# Reading a nanobody interface with a RelE/StbE toxin

The starting design is a nanobody that lays its CDR3 against the helices of its target, while CDR1, CDR2 and the framework meet the strands. That target is a RelE/StbE family mRNA interferase toxin from a type II toxin-antitoxin system of the Parcubacteria group.

Target: MHILYHKDFKKDYKKAPKKVREQFKERRTLFEQDRAHPLLEDHPLKQNWQGTRSFNINCDWRVVYRLLAEGVVEIVAMGTHHQLYGK

Starting nanobody: QVQLQESGGGLVQAGGSLRLSCAAAGRTSRLYAMGWFRQAPGKEREFVGTMRLRPGKTYYADSVKGRFIISRDNAKNTVYLQMNSLKPEDTAVYYCAATSRGEDPVDAEWYWGQGTQVTVSS

Structure prediction before any mutation:
Amino acid sequence: MHILYHKDFKKDYKKAPKKVREQFKERRTLFEQDRAHPLLEDHPLKQNWQGTRSFNINCDWRVVYRLLAEGVVEIVAMGTHHQLYGK
Amino acid sequence: QVQLQESGGGLVQAGGSLRLSCAAAGRTSRLYAMGWFRQAPGKEREFVGTMRLRPGKTYYADSVKGRFIISRDNAKNTVYLQMNSLKPEDTAVYYCAATSRGEDPVDAEWYWGQGTQVTVSS
Repeated sequence: MHILYHKDFKKDYKKAPKKVREQFKERRTLFEQDRAHPLLEDHPLKQNWQGTRSFNINCDWRVVYRLLAEGVVEIVAMGTHHQLYGK
Repeated sequence: QVQLQESGGGLVQAGGSLRLSCAAAGRTSRLYAMGWFRQAPGKEREFVGTMRLRPGKTYYADSVKGRFIISRDNAKNTVYLQMNSLKPEDTAVYYCAATSRGEDPVDAEWYWGQGTQVTVSS
């Protein structure tokens, strides 16, 4: 798998707590090995995020990404459920 | 820190072929991938294909799969895009892109060429 990082994701990542950044790296490894792993809860997003997918970092924090091609992923955002989806 | 120069663009008739080149200069030892994006007027930039430089595995957008081939010459720090069976829809400015990667996402740097025009006439 080839992972690309959008500039918006890099901004989100820099603002995240250190613990969340480390958890991201662990979940990134799991995502690269097995995108269907139950802990990820990988699923397509709807409405304002149409055309993207999400996986979990932890109980609150999420990664938003796009599939550019088979085996090529662009991570476009990271945040809490509230930050990404609003009220 | 890395400079990319595209060449090889031009005008070609539908069904024809072109080969684009992207030469990388500077601190190229840290590059993780090199590839191609394209942008037609009034459209968003579109992923075309990429090569993960170690071990050389290639990836393509569905719209070009089977028609475009990415290769490299390690001695020249150059990546190529062989474009076959060209269609008018392939008309765009083609950009070479390269990225470095560290363990931390903040260490991922993007480098872009100036672009080269490819025009496919019907």

Numbering is sequential along each chain, not by an antibody scheme. Binder P105 sits among target Y5, F9, Y13 and F24, and binder D104 pairs with target K25. Binder Y32, A33, T50 and Y59 gather around target H2. All structures here are predictions, and the outcomes are calculated from them rather than measured.

## Step 1: R101P

What happens when proline replaces this CDR3 arginine?

Result: Predicted affinity holds about level, and the starting sequence remains the working design. The arginine's salt bridge to target E32 goes, as does binder W110's hydrogen bond to target Y5. Relief of repulsion from target R28 may offset these losses.

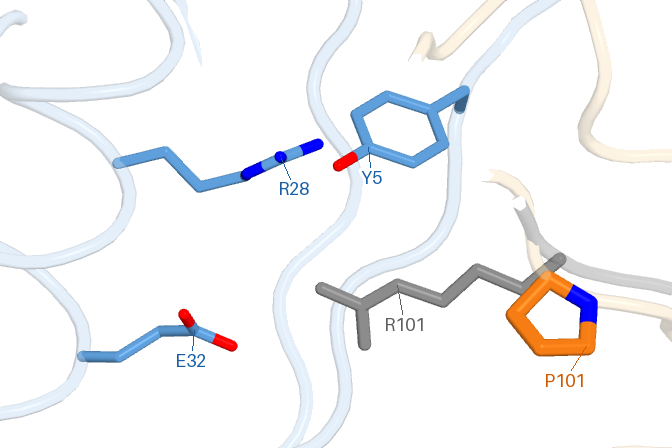
R101P near target Y5, R28 and E32, with the old side chain gray, the new one orange and target residues blue. Each close-up shows one of several predicted models, with close polar atoms joined by dashes; only those that persist from model to model count as bonds in the text.

## Step 2: P105S

How does a small polar serine fare in place of this CDR3 proline?

Result: It ranks worse. Proline nestles among the target's aromatic rings, whereas serine only grazes target Y5 and R28. Binder V106 picks up target Y5 and F9, apparently without replacing the lost nonpolar fit.

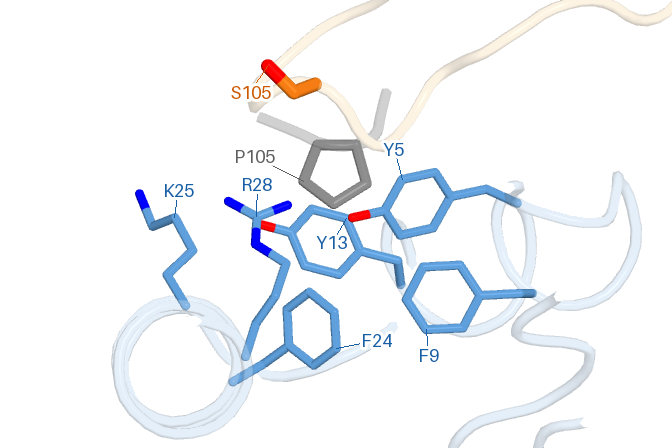
P105S among target Y5, F9, Y13 and F24.

## Step 3: D104E

Does lengthening this CDR3 acid matter?

Result: The ranking is essentially unchanged, so D104 stays. Glutamate loses some packing but keeps the hydrogen bond to target Y13 and the salt bridge to target K25, suggesting that these polar links matter more.

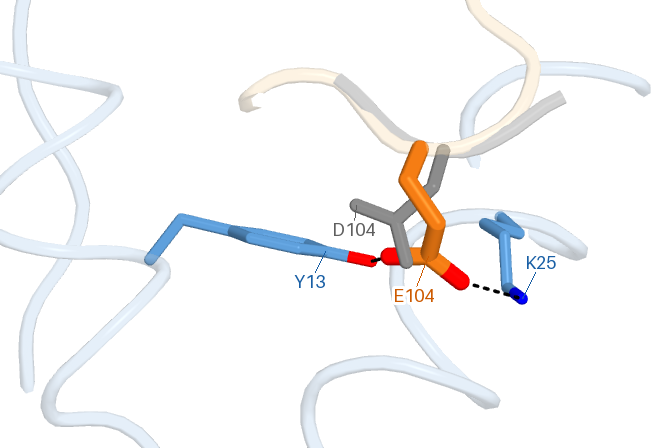
D104E beside target Y13 and K25.

## Step 4: A108Y

What follows when a small CDR3 alanine becomes tyrosine?

Result: Predicted affinity rises sharply, and A108Y enters the working design. The backbone hydrogen bond to target K10 persists, while the ring now lies against target L4 and Y5. It probably covers nonpolar surface that alanine cannot reach.

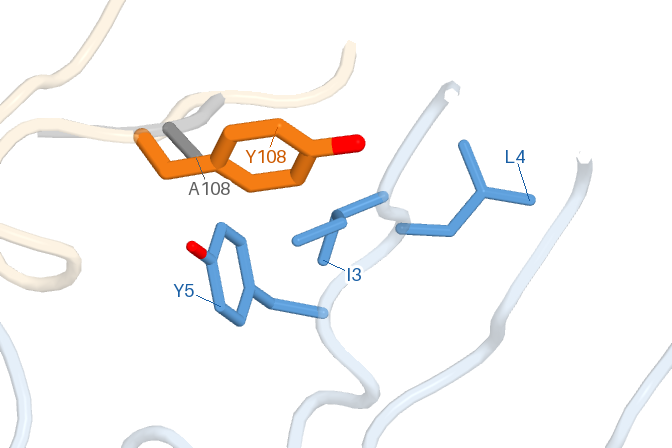
A108Y beside target I3, L4 and Y5.

## Step 5: R52Q and Y59I

How does CDR2 respond to two shorter side chains?

Result: The pair ranks far worse. Both positions lose target H2, and isoleucine keeps target V72 but not G71. The salt bridge from binder K65 to target E70 also disappears. Neither mutation can be blamed alone.

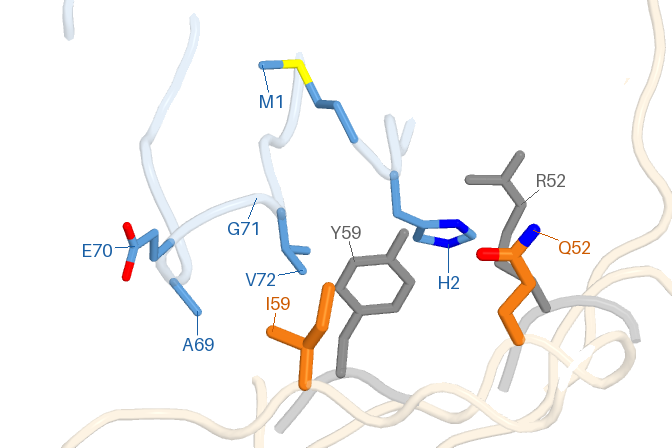
R52Q and Y59I near target H2, E70, G71 and V72.

## Step 6: R52W

What about tryptophan at binder position 52, on its own?

Result: Predicted affinity falls steeply. Tryptophan touches target H2 as arginine does, although binder E109 loses its salt bridge to target K10. The local contacts do not explain so large a drop.

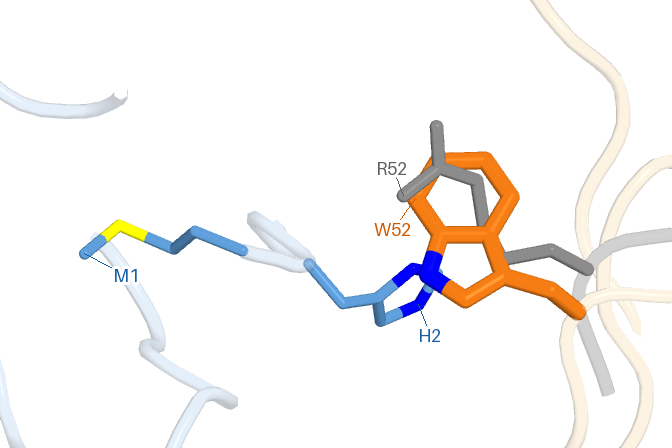
R52W beside target M1 and H2.

## Step 7: Y108N

How does asparagine compare with the new CDR3 tyrosine?

Result: This mutation is expected to reduce affinity. Asparagine keeps contact with target Y5 and the backbone bond to target K10, but loses target L4; binder E109's salt bridge also goes. The ring's reach to L4 therefore seems valuable.

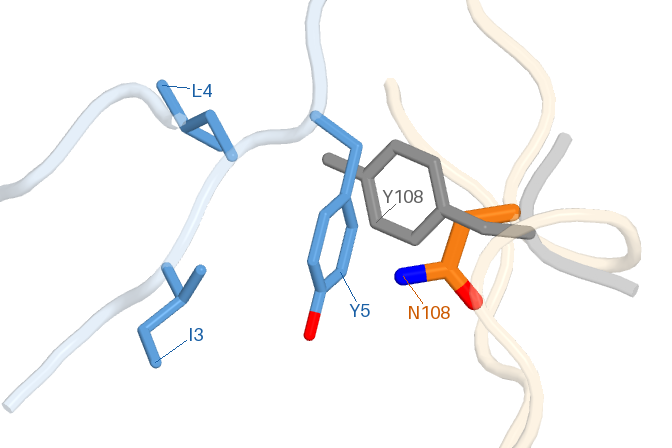
Y108N beside target I3, L4 and Y5.

## Step 8: P105D

What does a negative charge do at binder position 105?

Result: The design ranks far worse. Aspartate leaves the aromatic cluster and merely brushes target R28, while binder E103 loses its backbone hydrogen bond to that arginine. A carboxylate is costly to strip of water, which likely makes it a poor match for these rings.

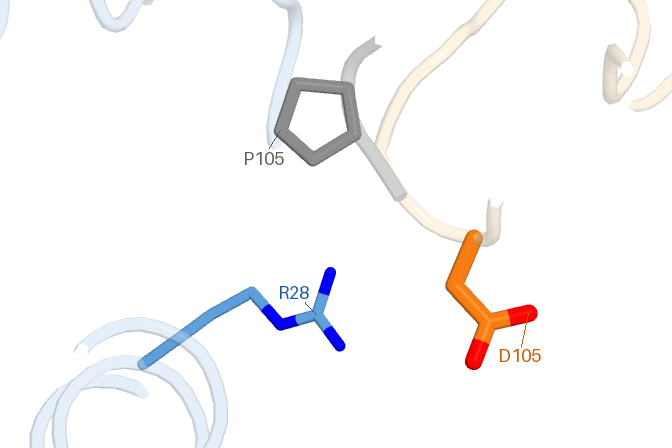
P105D near target R28, with the old binder laid onto the new pose.

## Step 9: D104Q

What if a neutral amide replaces the acid at binder position 104?

Result: Predicted affinity falls a long way. Glutamine makes neither the hydrogen bond to target Y13 nor the salt bridge to target K25, and binder P105 loses target F24. Since the similarly sized glutamate is tolerated in step 3, charge is the likely difference.

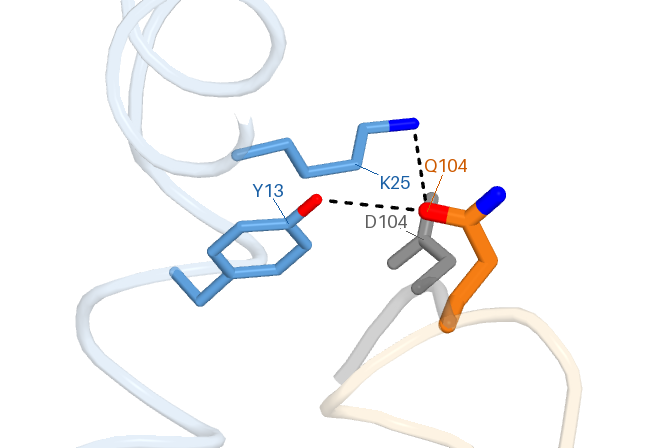
D104Q beside target Y13 and K25.

## Step 10: P105L

How does nonpolar leucine compare with the proline?

Result: Leucine ranks worse. It reaches the same target aromatics, but binder E103's backbone bond to target R28 is lost. Proline may contribute loop shape as well as a nonpolar surface.

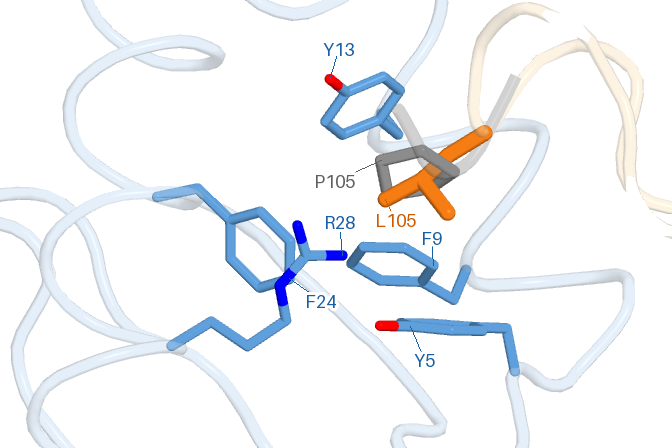
P105L among target Y5, F9, Y13, F24 and R28.

## Step 11: A33G and D104Y

What comes of pairing a CDR1 glycine with a CDR3 tyrosine?

Result: Together they are expected to reduce affinity. Binder position 33 only skims target H2 either way. Tyrosine leans on target K25 but forfeits the salt bridge and the bond to target Y13, a plausible cause that this pair cannot isolate.

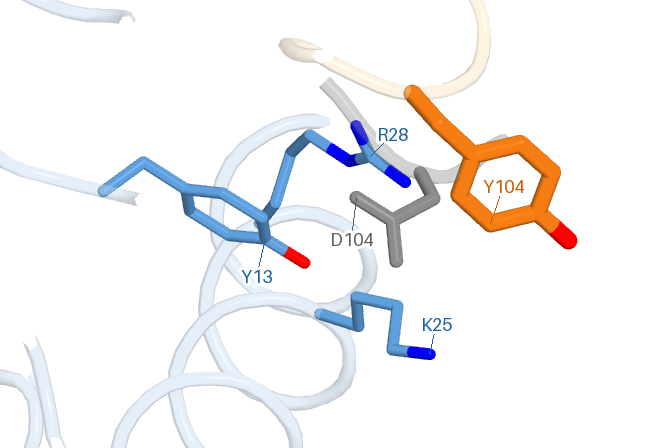
D104Y near target Y13, K25 and R28.

## Step 12: D104H

And histidine at binder position 104?

Result: It ranks far worse. The variant cannot be placed reliably on the target, so its contacts are unknown. A mostly neutral histidine would presumably not replace aspartate's pairing with target K25.

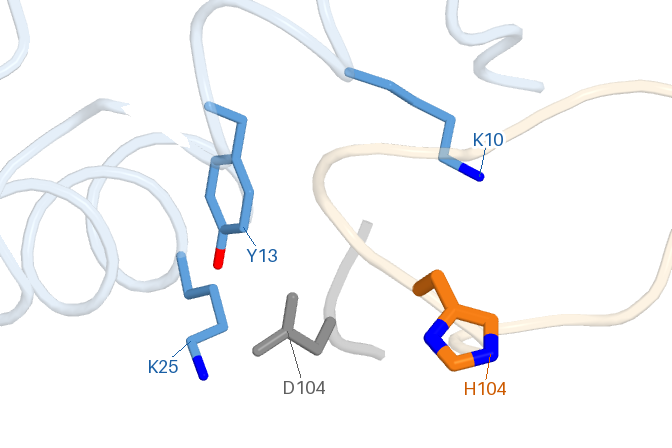
D104H near target K10, Y13 and K25, with the variant laid onto the earlier design's pose.

## Step 13: R101G

What happens when binder position 101 loses its side chain altogether?

Result: Predicted affinity rises, and R101G joins the working design. Here neither arginine nor glycine holds a lasting target contact. Hydrogen bonds appear elsewhere, from binder G102's backbone to target R28 and from binder Y108 to target Y5's backbone. Glycine may let the loop settle in a way that arginine and proline do not.

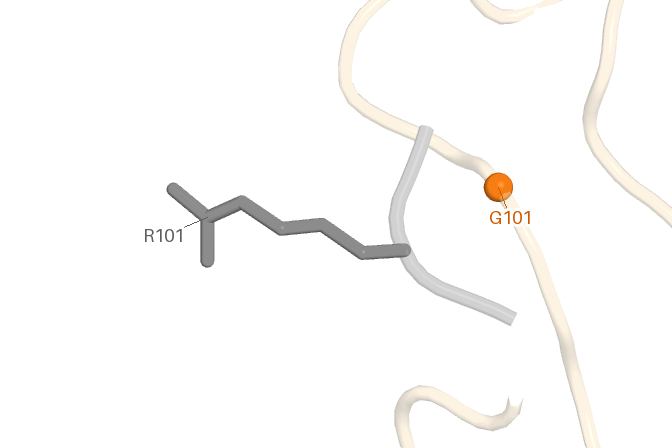
R101G, with no target residue close enough to be drawn.

## Step 14: Y32F and R52L

How do less polar residues in CDR1 and CDR2 fare?

Result: Predicted affinity scarcely moves, and neither mutation is kept. Phenylalanine lets go of target H2; leucine still touches it but lacks arginine's hydrogen bond to target M1's backbone. Arginine thus seems replaceable, at least in this pairing.

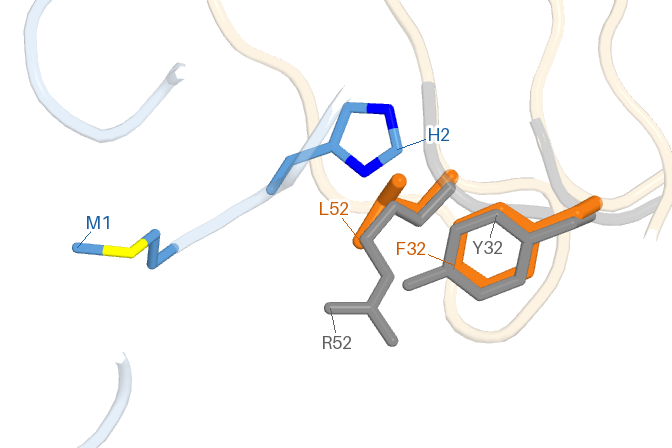
Y32F and R52L near target M1 and H2.

## Step 15: P105W

What does a large aromatic do in the proline's place?

Result: A large fall in predicted affinity follows. Tryptophan meets target F9 and Y13 but misses Y5 and F24, and binder D104 loses its hydrogen bond to target Y13. The ring is probably too bulky for this site.

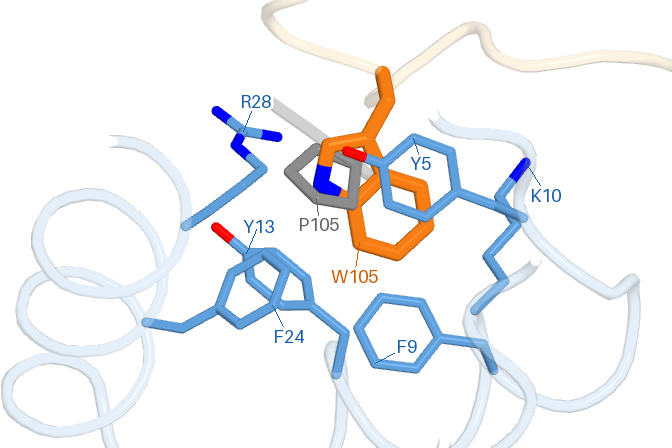
P105W among target Y5, F9, Y13 and F24.

## Step 16: E103D

Does shortening this CDR3 acid change anything?

Result: It ranks about the same, so E103 stays. Aspartate keeps the backbone bond to target R28 and adds a salt bridge, but binder G102 loses its own bond to that arginine. The changes may cancel.

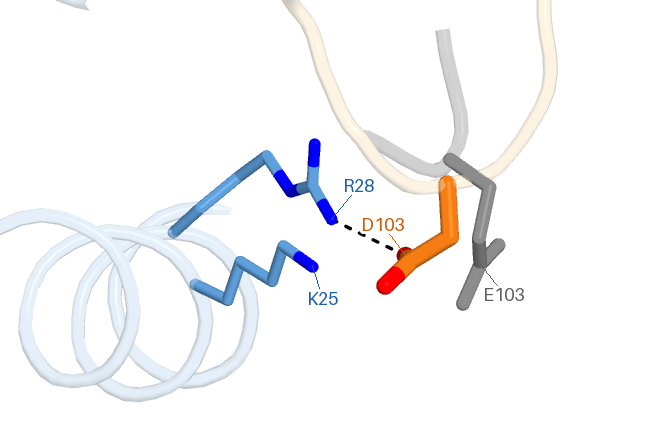
E103D near target K25 and R28.

## Step 17: T99E and W110K

What happens when CDR3 gains both an acid and a base?

Result: The pair is expected to enhance affinity, and both enter the working design. Unlike threonine, E99 engages the target, hydrogen bonding to H2 and resting against L4. Binder K110 trades tryptophan's contacts with target L4 and Y5 for a salt bridge to target E74, while framework F37 also reaches L4. Either mutation, or both, could supply the gain.

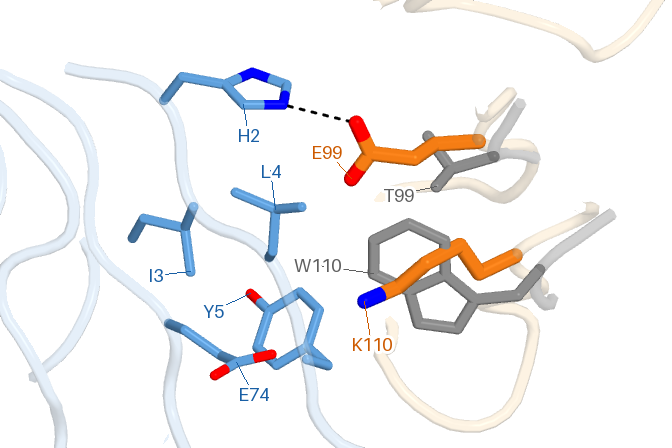
T99E and W110K near target H2, L4, Y5 and E74.

## What this target wants from a binder

The best design carries T99E, R101G, A108Y and W110K, and ranks far better than the start, with a confidently predicted interface.

Final nanobody: QVQLQESGGGLVQAGGSLRLSCAAAGRTSRLYAMGWFRQAPGKEREFVGTMRLRPGKTYYADSVKGRFIISRDNAKNTVYLQMNSLKPEDTAVYYCAAESGGEDPVDYEKYWGQGTQVTVSS

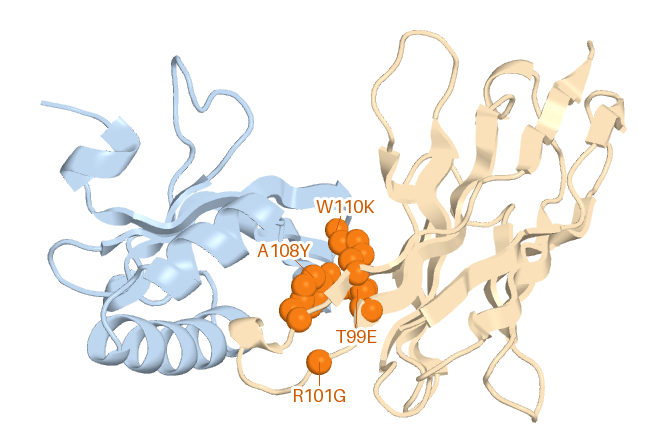
The final complex, target pale blue and binder pale orange, with side chains that differ from the start as orange spheres.

Against the helices, the predictions favor a compact proline at binder position 105 for the aromatic cluster, and an acid at 104 for target Y13 and K25. Nearby, they prefer glycine at binder 101 and accept either acid at 103.

Along the strands, they favor tyrosine at binder 108 to cover target L4 and Y5, and binder E99 with K110 to reach target H2 and E74. Binder R52 and Y59 flank target H2, while framework F47 covers target L68, A69 and V72.

On the binder, the predictions argue against polar or larger residues at 105, removing the charge at 104, shrinking 108, tryptophan at 52, and combining R52Q with Y59I.